# Changing a nanobody's interface with mycothiol acetyltransferase

The target is mycothiol acetyltransferase from the Terrabacteria group, possibly a single domain of it.

Target sequence: MGREVVIRKATITDAEGKGYVHYHSWNETYTGLIDQEYLDSRSLKKCIESAKNYPQNTYVAIVDNKVIGFSCYLKARDEDLKDAGEINAIYILKDYYGLGIGKRLMDVCYNELSEYSMISLWVLKSNKHAIDFYEHLGFAKDGKEKEIKISEKTKLNEIRMVLDKFR

Starting nanobody, numbered sequentially along the chain: QVQLVESGGGLVQPGGSLRLSCAASGFTLGFFSVNWYRQVPGQGLEWVTSIDIFGATAYADSVKGRFTVSRDNPKSTVSLQMNSLKPEDTGVYYCMAYFGYSGSAQHWGQGTQVTVSS

Folding the sequences together gives this model.
Amino acid sequence: MGREVVIRKATITDAEGKGYVHYHSWNETYTGLIDQEYLDSRSLKKCIESAKNYPQNTYVAIVDNKVIGFSCYLKARDEDLKDAGEINAIYILKDYYGLGIGKRLMDVCYNELSEYSMISLWVLKSNKHAIDFYEHLGFAKDGKEKEIKISEKTKLNEIRMVLDKFR
Amino acid sequence: QVQLVESGGGLVQPGGSLRLSCAASGFTLGFFSVNWYRQVPGQGLEWVTSIDIFGATAYADSVKGRFTVSRDNPKSTVSLQMNSLKPEDTGVYYCMAYFGYSGSAQHWGQGTQVTVSS
């Protein structure tokens, strides 16, 4: 008996599962990279509330009837990208790494963003694991960076990566 | 068509309180993180506080324990409750909205004056 992974569009009934994944995967990913005081101010309840309010443009990964990962996509928000989609979030619970789920969640976003010539994303510069993952999928850094101060001790330094379908 | 408007500033005595509001129109505030900044006379902009789309908050050391930021997504507002005000809190307060942690666009308000003086 193998693990069956279902990838499908989210509905509002997936909001609790999405919120759970967002809350826990953020802690798993950003501990040691983002100030702990900031991470500690997050709550599962608020993550679930956010997921209930914004269910659209989301795919969920389901194992044993539980949401264990998700991805989100939209038209690129950056003004310098005139014909681009954006992958705004991809999260998978750590226990489900190494099963190809990340690639599958990206692939469904590629399909939804098929009308665009380019796909973009932003990633924390210090998150080498995520950067390596995106590079294996063909994304490349395009030289854009940004900083946003989020606490007394922490600025987020993010870099943009792009997948150019012309190439 | 995207607009942020601050309100609630004014003249207040030391030790007093003010509640600033940042009202959004032309977009859904629930998709945006919000920072508050202040412009102190003769200084650059100073970061005061942040609240993200999930309600996580952080505060500058100079205001911690005295200021509280909150959001009301149904009303498309973010509020800054300022208690125990000091003369050094005097300045123009700006709210700035940005999309999560990954937007390049920032939307700024016009500012509201806070004056703490006897």

All structures and binding effects described here are model predictions, not experimental findings.

## CDR2 and CDR3

The first candidate, Y59M + F99N in the binder, is predicted to weaken binding to the target. In the starting design, Y59 of CDR2 only grazes target E152, while F99 of CDR3 packs against target L74 and R77. The variant cannot be placed with confidence, so its contacts are unknown. A small polar asparagine may be a poor substitute for the ring, but either change could be responsible. The starting design remains the running best.

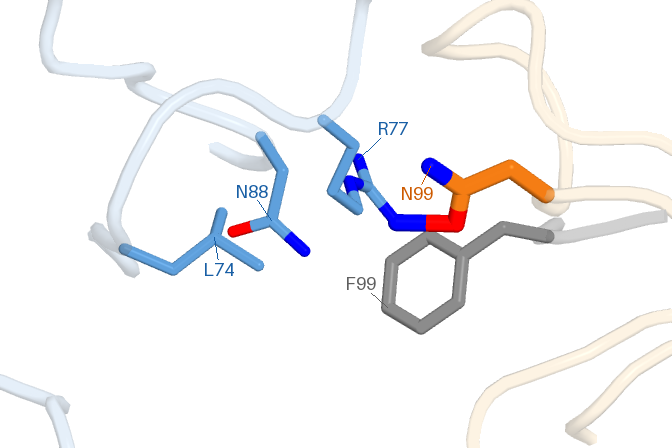
F99N near target L74, R77 and N88, with the old side chain gray, the new one orange and target residues blue. Only one of the repeated predictions is pictured each time, with dashes for its possible hydrogen bonds; the text counts only contacts that most of the models share.

Next to the running best, the A56T + Y101F variant is predicted to bind better. In CDR2, A56 lies against target S41 and R42, whereas the larger threonine meets Y38 and S41. In CDR3, Y101 packs on target W26, Y38, I150 and L156 and hydrogen bonds to Y38. Phenylalanine gives up that bond and keeps W26 and L156, suggesting that these greasy neighbors need the ring more than the hydroxyl. The credit cannot be divided, and both changes are carried forward.

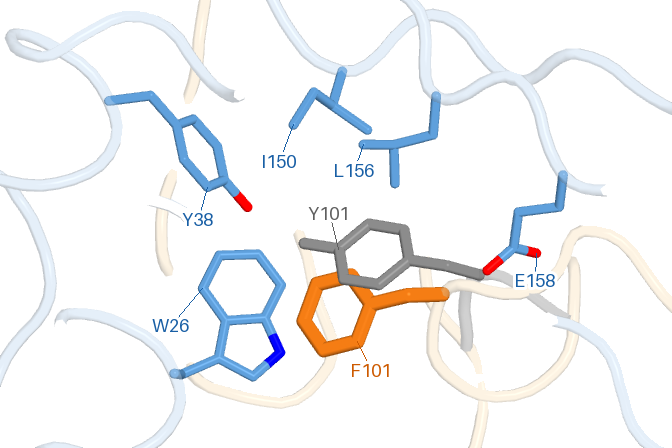
Y101F among target W26, Y38, I150 and L156.

Once F54I + F99Y is introduced, the modelled interaction weakens greatly. F54 of CDR2 covers target H22, K46, C47 and S50, but the smaller isoleucine reaches only K46 and S50. Y99 stays on target R77 and forms hydrogen bonds with D78, yet loses the phenylalanine's packing on L74 and N88. Binder T56 also leaves target S41. The new hydrogen bonds apparently do not make up for the lost packing, and the pair is dropped.

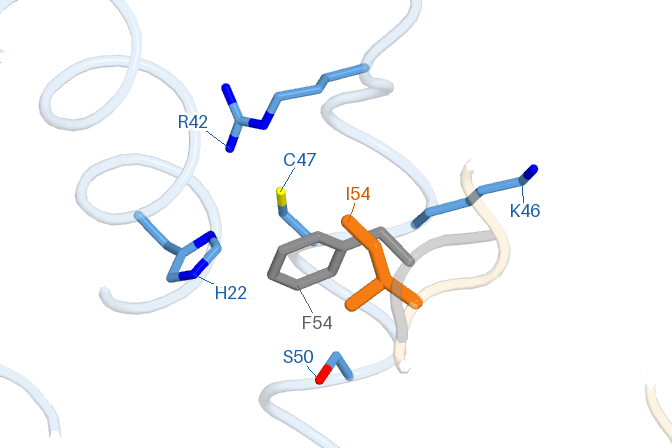
F54I beside target H22, K46, C47 and S50.

Predicted binding after F99Y + S102G + Q106F, all in CDR3, is weaker. Y99 again holds target R77 without L74 or N88. S102 rests on target W122, and glycine trades that contact for a backbone hydrogen bond to E158. Q106 packs on target I148, and phenylalanine extends this to K146. These gains are not enough, so the running best stays.

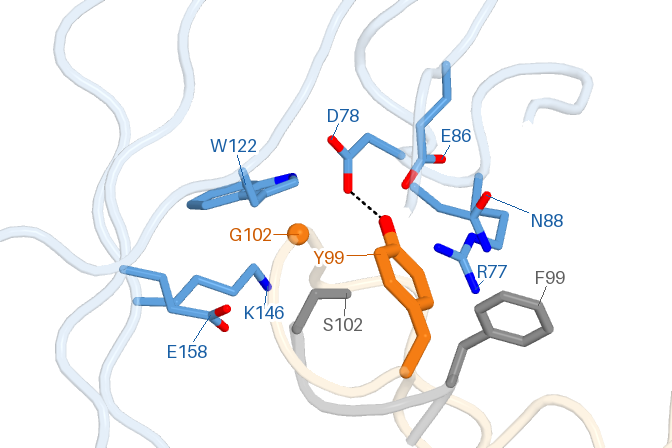
F99Y and S102G with target R77, N88, W122 and E158.

The combination F54I + F99Y + S102G is expected to weaken binding. This time I54 keeps target H22, C47 and S50 but loses K46. Y99 packs on target R77 and E86, and G102 again exchanges W122 for E158. Elsewhere, binder S50 loses its hydrogen bond to the target's K149 backbone. The setback is smaller than with F54I + F99Y alone, hinting that the glycine softens it, but the candidate is set aside.

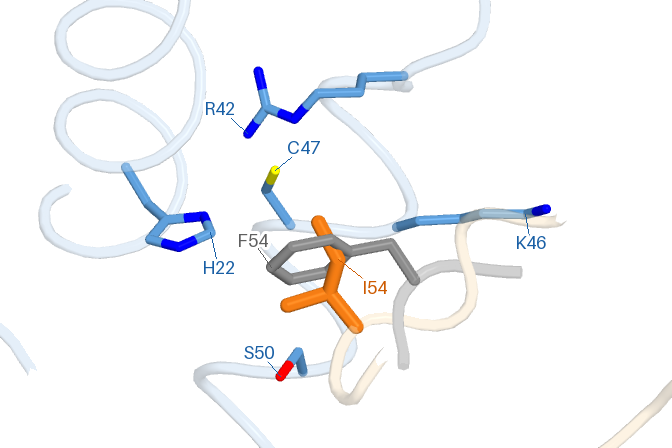
F54I in this combination, near target H22, K46, C47 and S50.

Compared with the running best, the F99Y + S102G variant binds worse in the prediction. Y99 retains only target R77, G102 bonds through its backbone to E158, and binder F54 slips off target K46. Every candidate containing F99Y has lost the L74 and N88 contacts and fared worse. The added hydroxyl may keep the ring from settling there, although it is never tested alone. Neither change is kept.

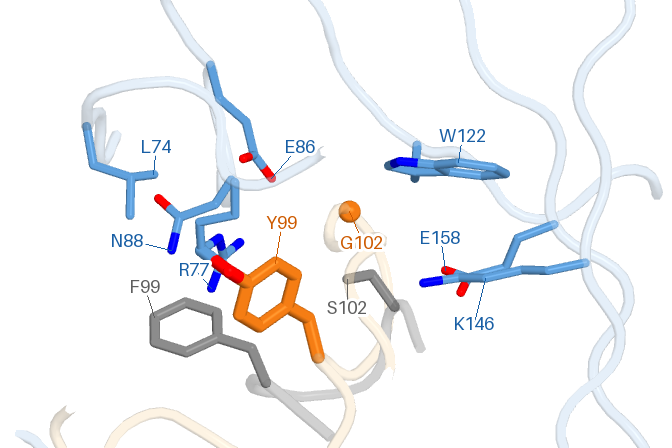
F99Y and S102G with target L74, R77, N88, W122 and E158.

## CDR1 and CDR2 near target K46 and Y54

With G55W introduced in CDR2, the predicted interaction strengthens. Glycine has no side chain and only brushes K46, on a target helix, whereas tryptophan packs against it. Lysine carries its charge at the end of a long hydrocarbon stem, which probably gives the broad indole ring a surface to cover. As a lone change, W55 earns the credit and joins the running best.

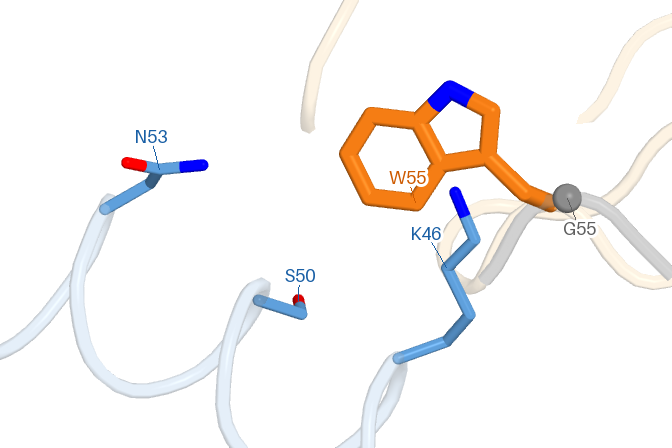
G55W next to target K46, S50 and N53.

Modelled binding after F31L + F54I + S102G is stronger. In CDR1, leucine preserves the packing of F31 on target Y54. Binder position 54 moves from target H22, C47 and S50 to R42, K46 and C47. G102 gives up the serine's contacts with target W122 and K146 and only skims E158, while binder F101 gains target Y30.

F54I and S102G previously lost in the company of F99Y. Here F99 is intact and W55 and L31 are present, so their value may depend on context. All three changes are carried forward.

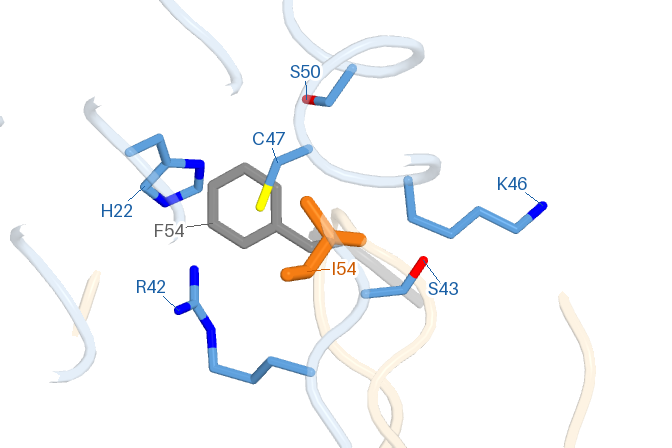
F54I with target H22, R42, K46, C47 and S50.

G30F, in the binder's CDR1, is predicted to weaken binding. The glycine has only fleeting contact with target Y54, and phenylalanine packs against it. That apparent gain does not explain the result. One possibility is that the loop needs backbone angles that glycine adopts most easily. G30 stays.

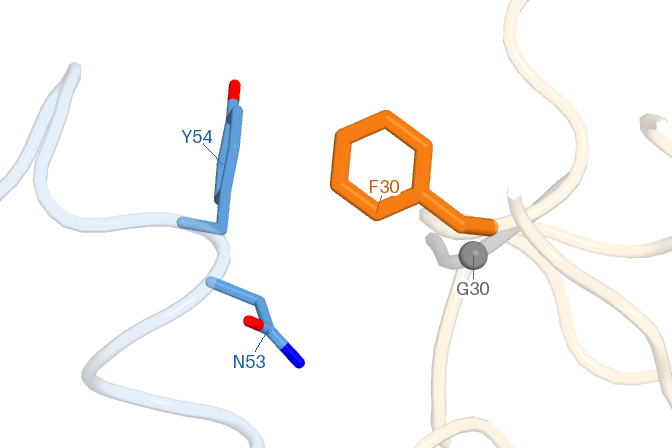
G30F beside target N53 and Y54.

Against the running best, the F27Y + S50D + Y59I variant is expected to bind far worse. In CDR1, F27 has no stable target contact and tyrosine merely grazes R77. Position 59 stays at the fringe of target E152 with either side chain. The clearest difference is at binder S50 in CDR2, which packs on target I150 and hydrogen bonds to its backbone. Aspartate keeps the packing but loses the bond. Burying a charge against isoleucine is a plausible cost, though not an isolated one, and the set is discarded.

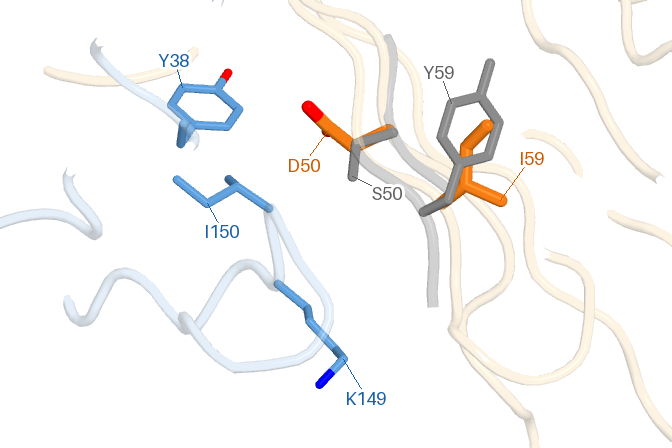
S50D and Y59I, with target Y38, K149 and I150.

## CDR3 along the target's strands, and CDR2 at its helices

Once S104G + Q106F is introduced, the computed interaction strengthens. S104 hydrogen bonds to target E86 and, through its backbone, to K146, whereas G104 makes a backbone bond to D78. Q106 only skirts target K146, E147 and I148, but phenylalanine packs on K146.

Nearby, the backbones of binder G102 and G103 gain bonds to target K146 and E86 respectively, although binder F99 loses L74 and N88. A run of glycines may let CDR3 bring its backbone close to these charged residues while F106 covers the lysine's stem. The pair enters the running best.

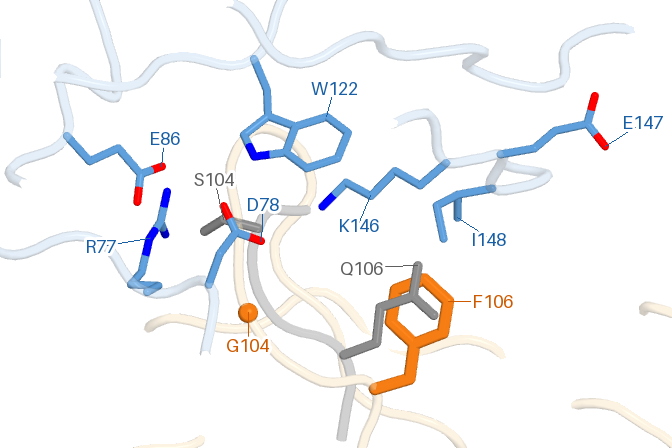
S104G and Q106F with target D78, E86, K146 and I148.

Predicted binding after T56V + F101Y is much weaker. Valine keeps the threonine's contacts with target Y38 and S41 and adds R42. The ring at 101, however, leaves target W26, Y30, L156 and E158 for H22, F70, N88 and A89, and the binder's pose shifts. Framework W47 loses target I150, and the CDR3 backbone loses its bonds to E158 and E86. Tyrosine sat against target W26 in the starting design, so the hydroxyl may be harder to accommodate in the remodelled loop. Valine could also contribute, and both are rejected.

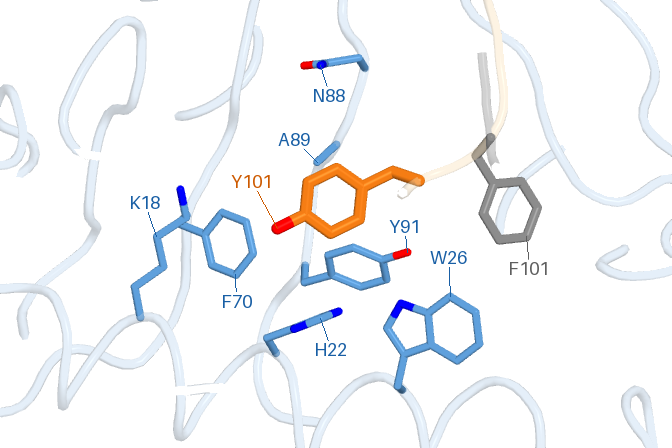
F101Y with target H22, W26, F70, N88 and A89.

In the binder, G30S + F99L + G102Q is predicted to weaken binding sharply. In the running best, G30 brushes target Y54, F99 packs on R77, and the G102 backbone bonds to K146 and E158. No reliable pose emerges for the variant. Leucine lacks a flat face to lay on arginine, and glutamine may crowd the loop, but these are conjectures. The running best is unchanged.

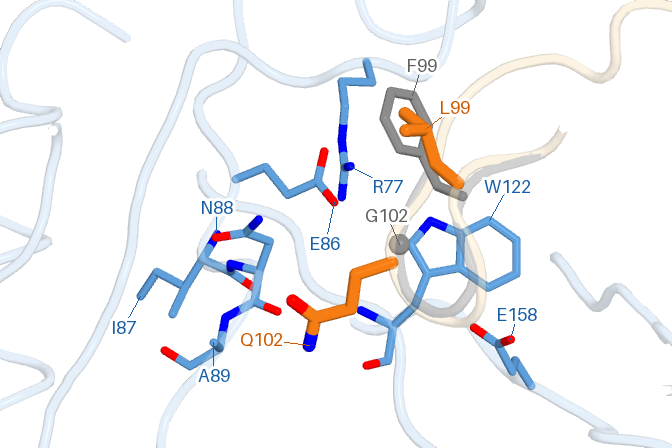
G102Q and F99L laid onto the running best's pose, near target R77, E86, W122 and E158.

Beside the running best, the I54W + F106V variant binds far worse in the model. I54 packs on target R42, K46 and C47. Tryptophan keeps C47, adds S50 and both packs on and hydrogen bonds to H22, but leaves R42 and K46. Valine, much shorter than F106, scarcely reaches target K146. Losing cover on both lysines may outweigh the new bond, and neither change is retained.

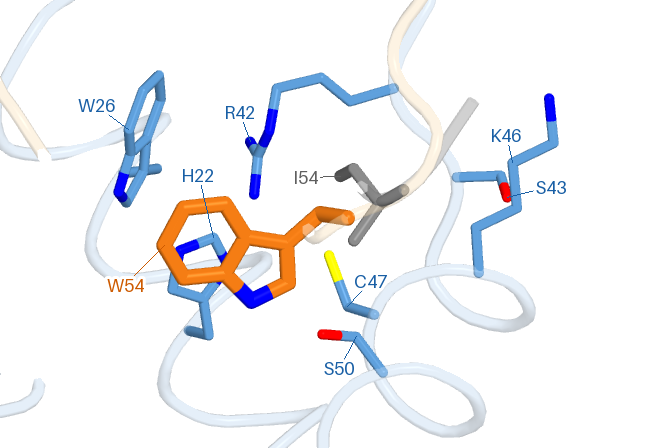
I54W among target H22, R42, K46, C47 and S50.

## Glycine sites in the loops

When G103Y is introduced in CDR3, the predicted interaction weakens greatly. The G103 backbone bonds to target E86. Tyrosine loses this bond and makes only glancing contact with D78, W122 and K146, while neighboring binder G104 loses its bond to target D78. The bulky side chain seems to disturb the loop's fit without finding a site of its own, so G103 stays.

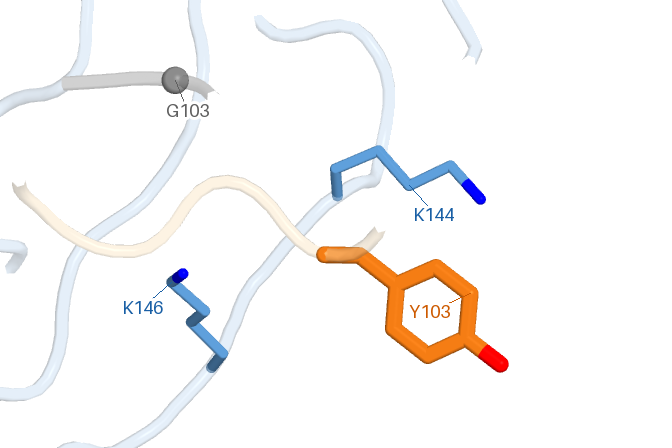
G103Y near target K144 and K146, with the old binder laid onto the new pose.

Expected binding after G100F, also in CDR3, is about the same. Glycine hardly meets target E158, whereas phenylalanine packs on W26, I150 and L156. New backbone bonds form from binder F99 and F101, but G102 and G104 lose theirs to target E158 and D78. The gains and losses appear to cancel, and the running best keeps G100.

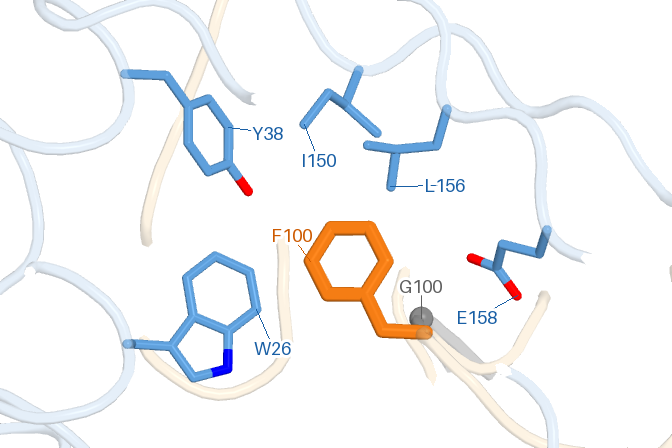
G100F among target W26, I150, L156 and E158.

The pair G30W + G102L is predicted to weaken binding severely. It replaces the glycine at the edge of target Y54 and the one whose backbone bonds to K146 and E158. The variant's position on the target is too uncertain for new contacts to be read. Both sites may lack room or flexibility for a large side chain, but their effects cannot be separated. The glycines stay.

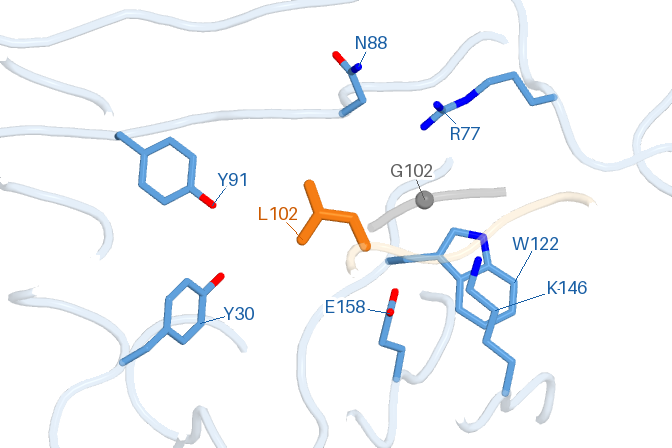
G102L laid onto the running best's pose, near target W122, K146 and E158.

Next to the running best, the W55G variant is predicted to bind worse. Removing the tryptophan reduces packing on target K46 to a faint touch. This mirrors the earlier gain and supports the inference that covering the lysine helps, even after neighboring binder position 54 has changed. W55 is retained.

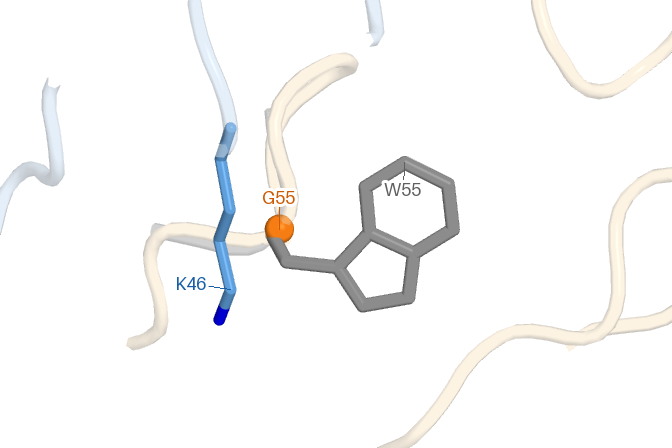
W55G beside target K46.

## What this target wants from a binder

The best design overall carries F31L + F54I + G55W + A56T + Y101F + S102G + S104G + Q106F. It is predicted to bind far better than the start, with a confidently modelled interface.

Final sequence: QVQLVESGGGLVQPGGSLRLSCAASGFTLGLFSVNWYRQVPGQGLEWVTSIDIIWTTAYADSVKGRFTVSRDNPKSTVSLQMNSLKPEDTGVYYCMAYFGFGGGAFHWGQGTQVTVSS

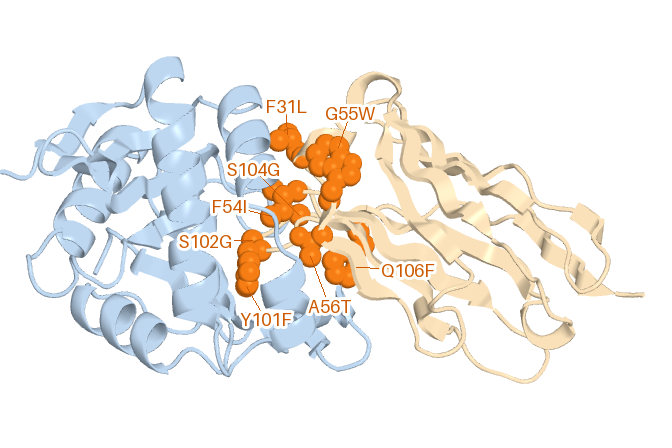
The final complex, with the target pale blue, the binder pale orange and side chains that differ from the start as orange spheres.

On the target's helical side, the predictions favor nonpolar cover from CDR2. Binder W55 on target K46 has the most direct support. Beside it, I54 meets target R42, K46 and C47, T56 meets Y38 and S41, and D52 hydrogen bonds to Y38. In CDR1, leucine at 31 suffices against target Y54.

Along target K149 to E152, the favored design preserves binder N35, W47, S50 and D61. The small, neutral S50 both packs on target I150 and bonds to the K149 backbone.

In CDR3, the predictions favor aromatic rings combined with an accessible backbone. Binder Y98 lies on target I148, F99 on R77, F101 on W26, Y30, L156 and E158, and F106 on K146. Glycines 102 to 104 supply backbone bonds to target K146, E158, E86 and D78.

The predictions argue directly against F30, G55 and Y103 in the binder. With less certainty, because the changes came in groups, they also disfavor replacing F99, restoring tyrosine at 101, and using aspartate at 50, tryptophan at 54, large residues at 102 or valine at 106. Added contacts are best judged together with the packing and backbone bonds they displace.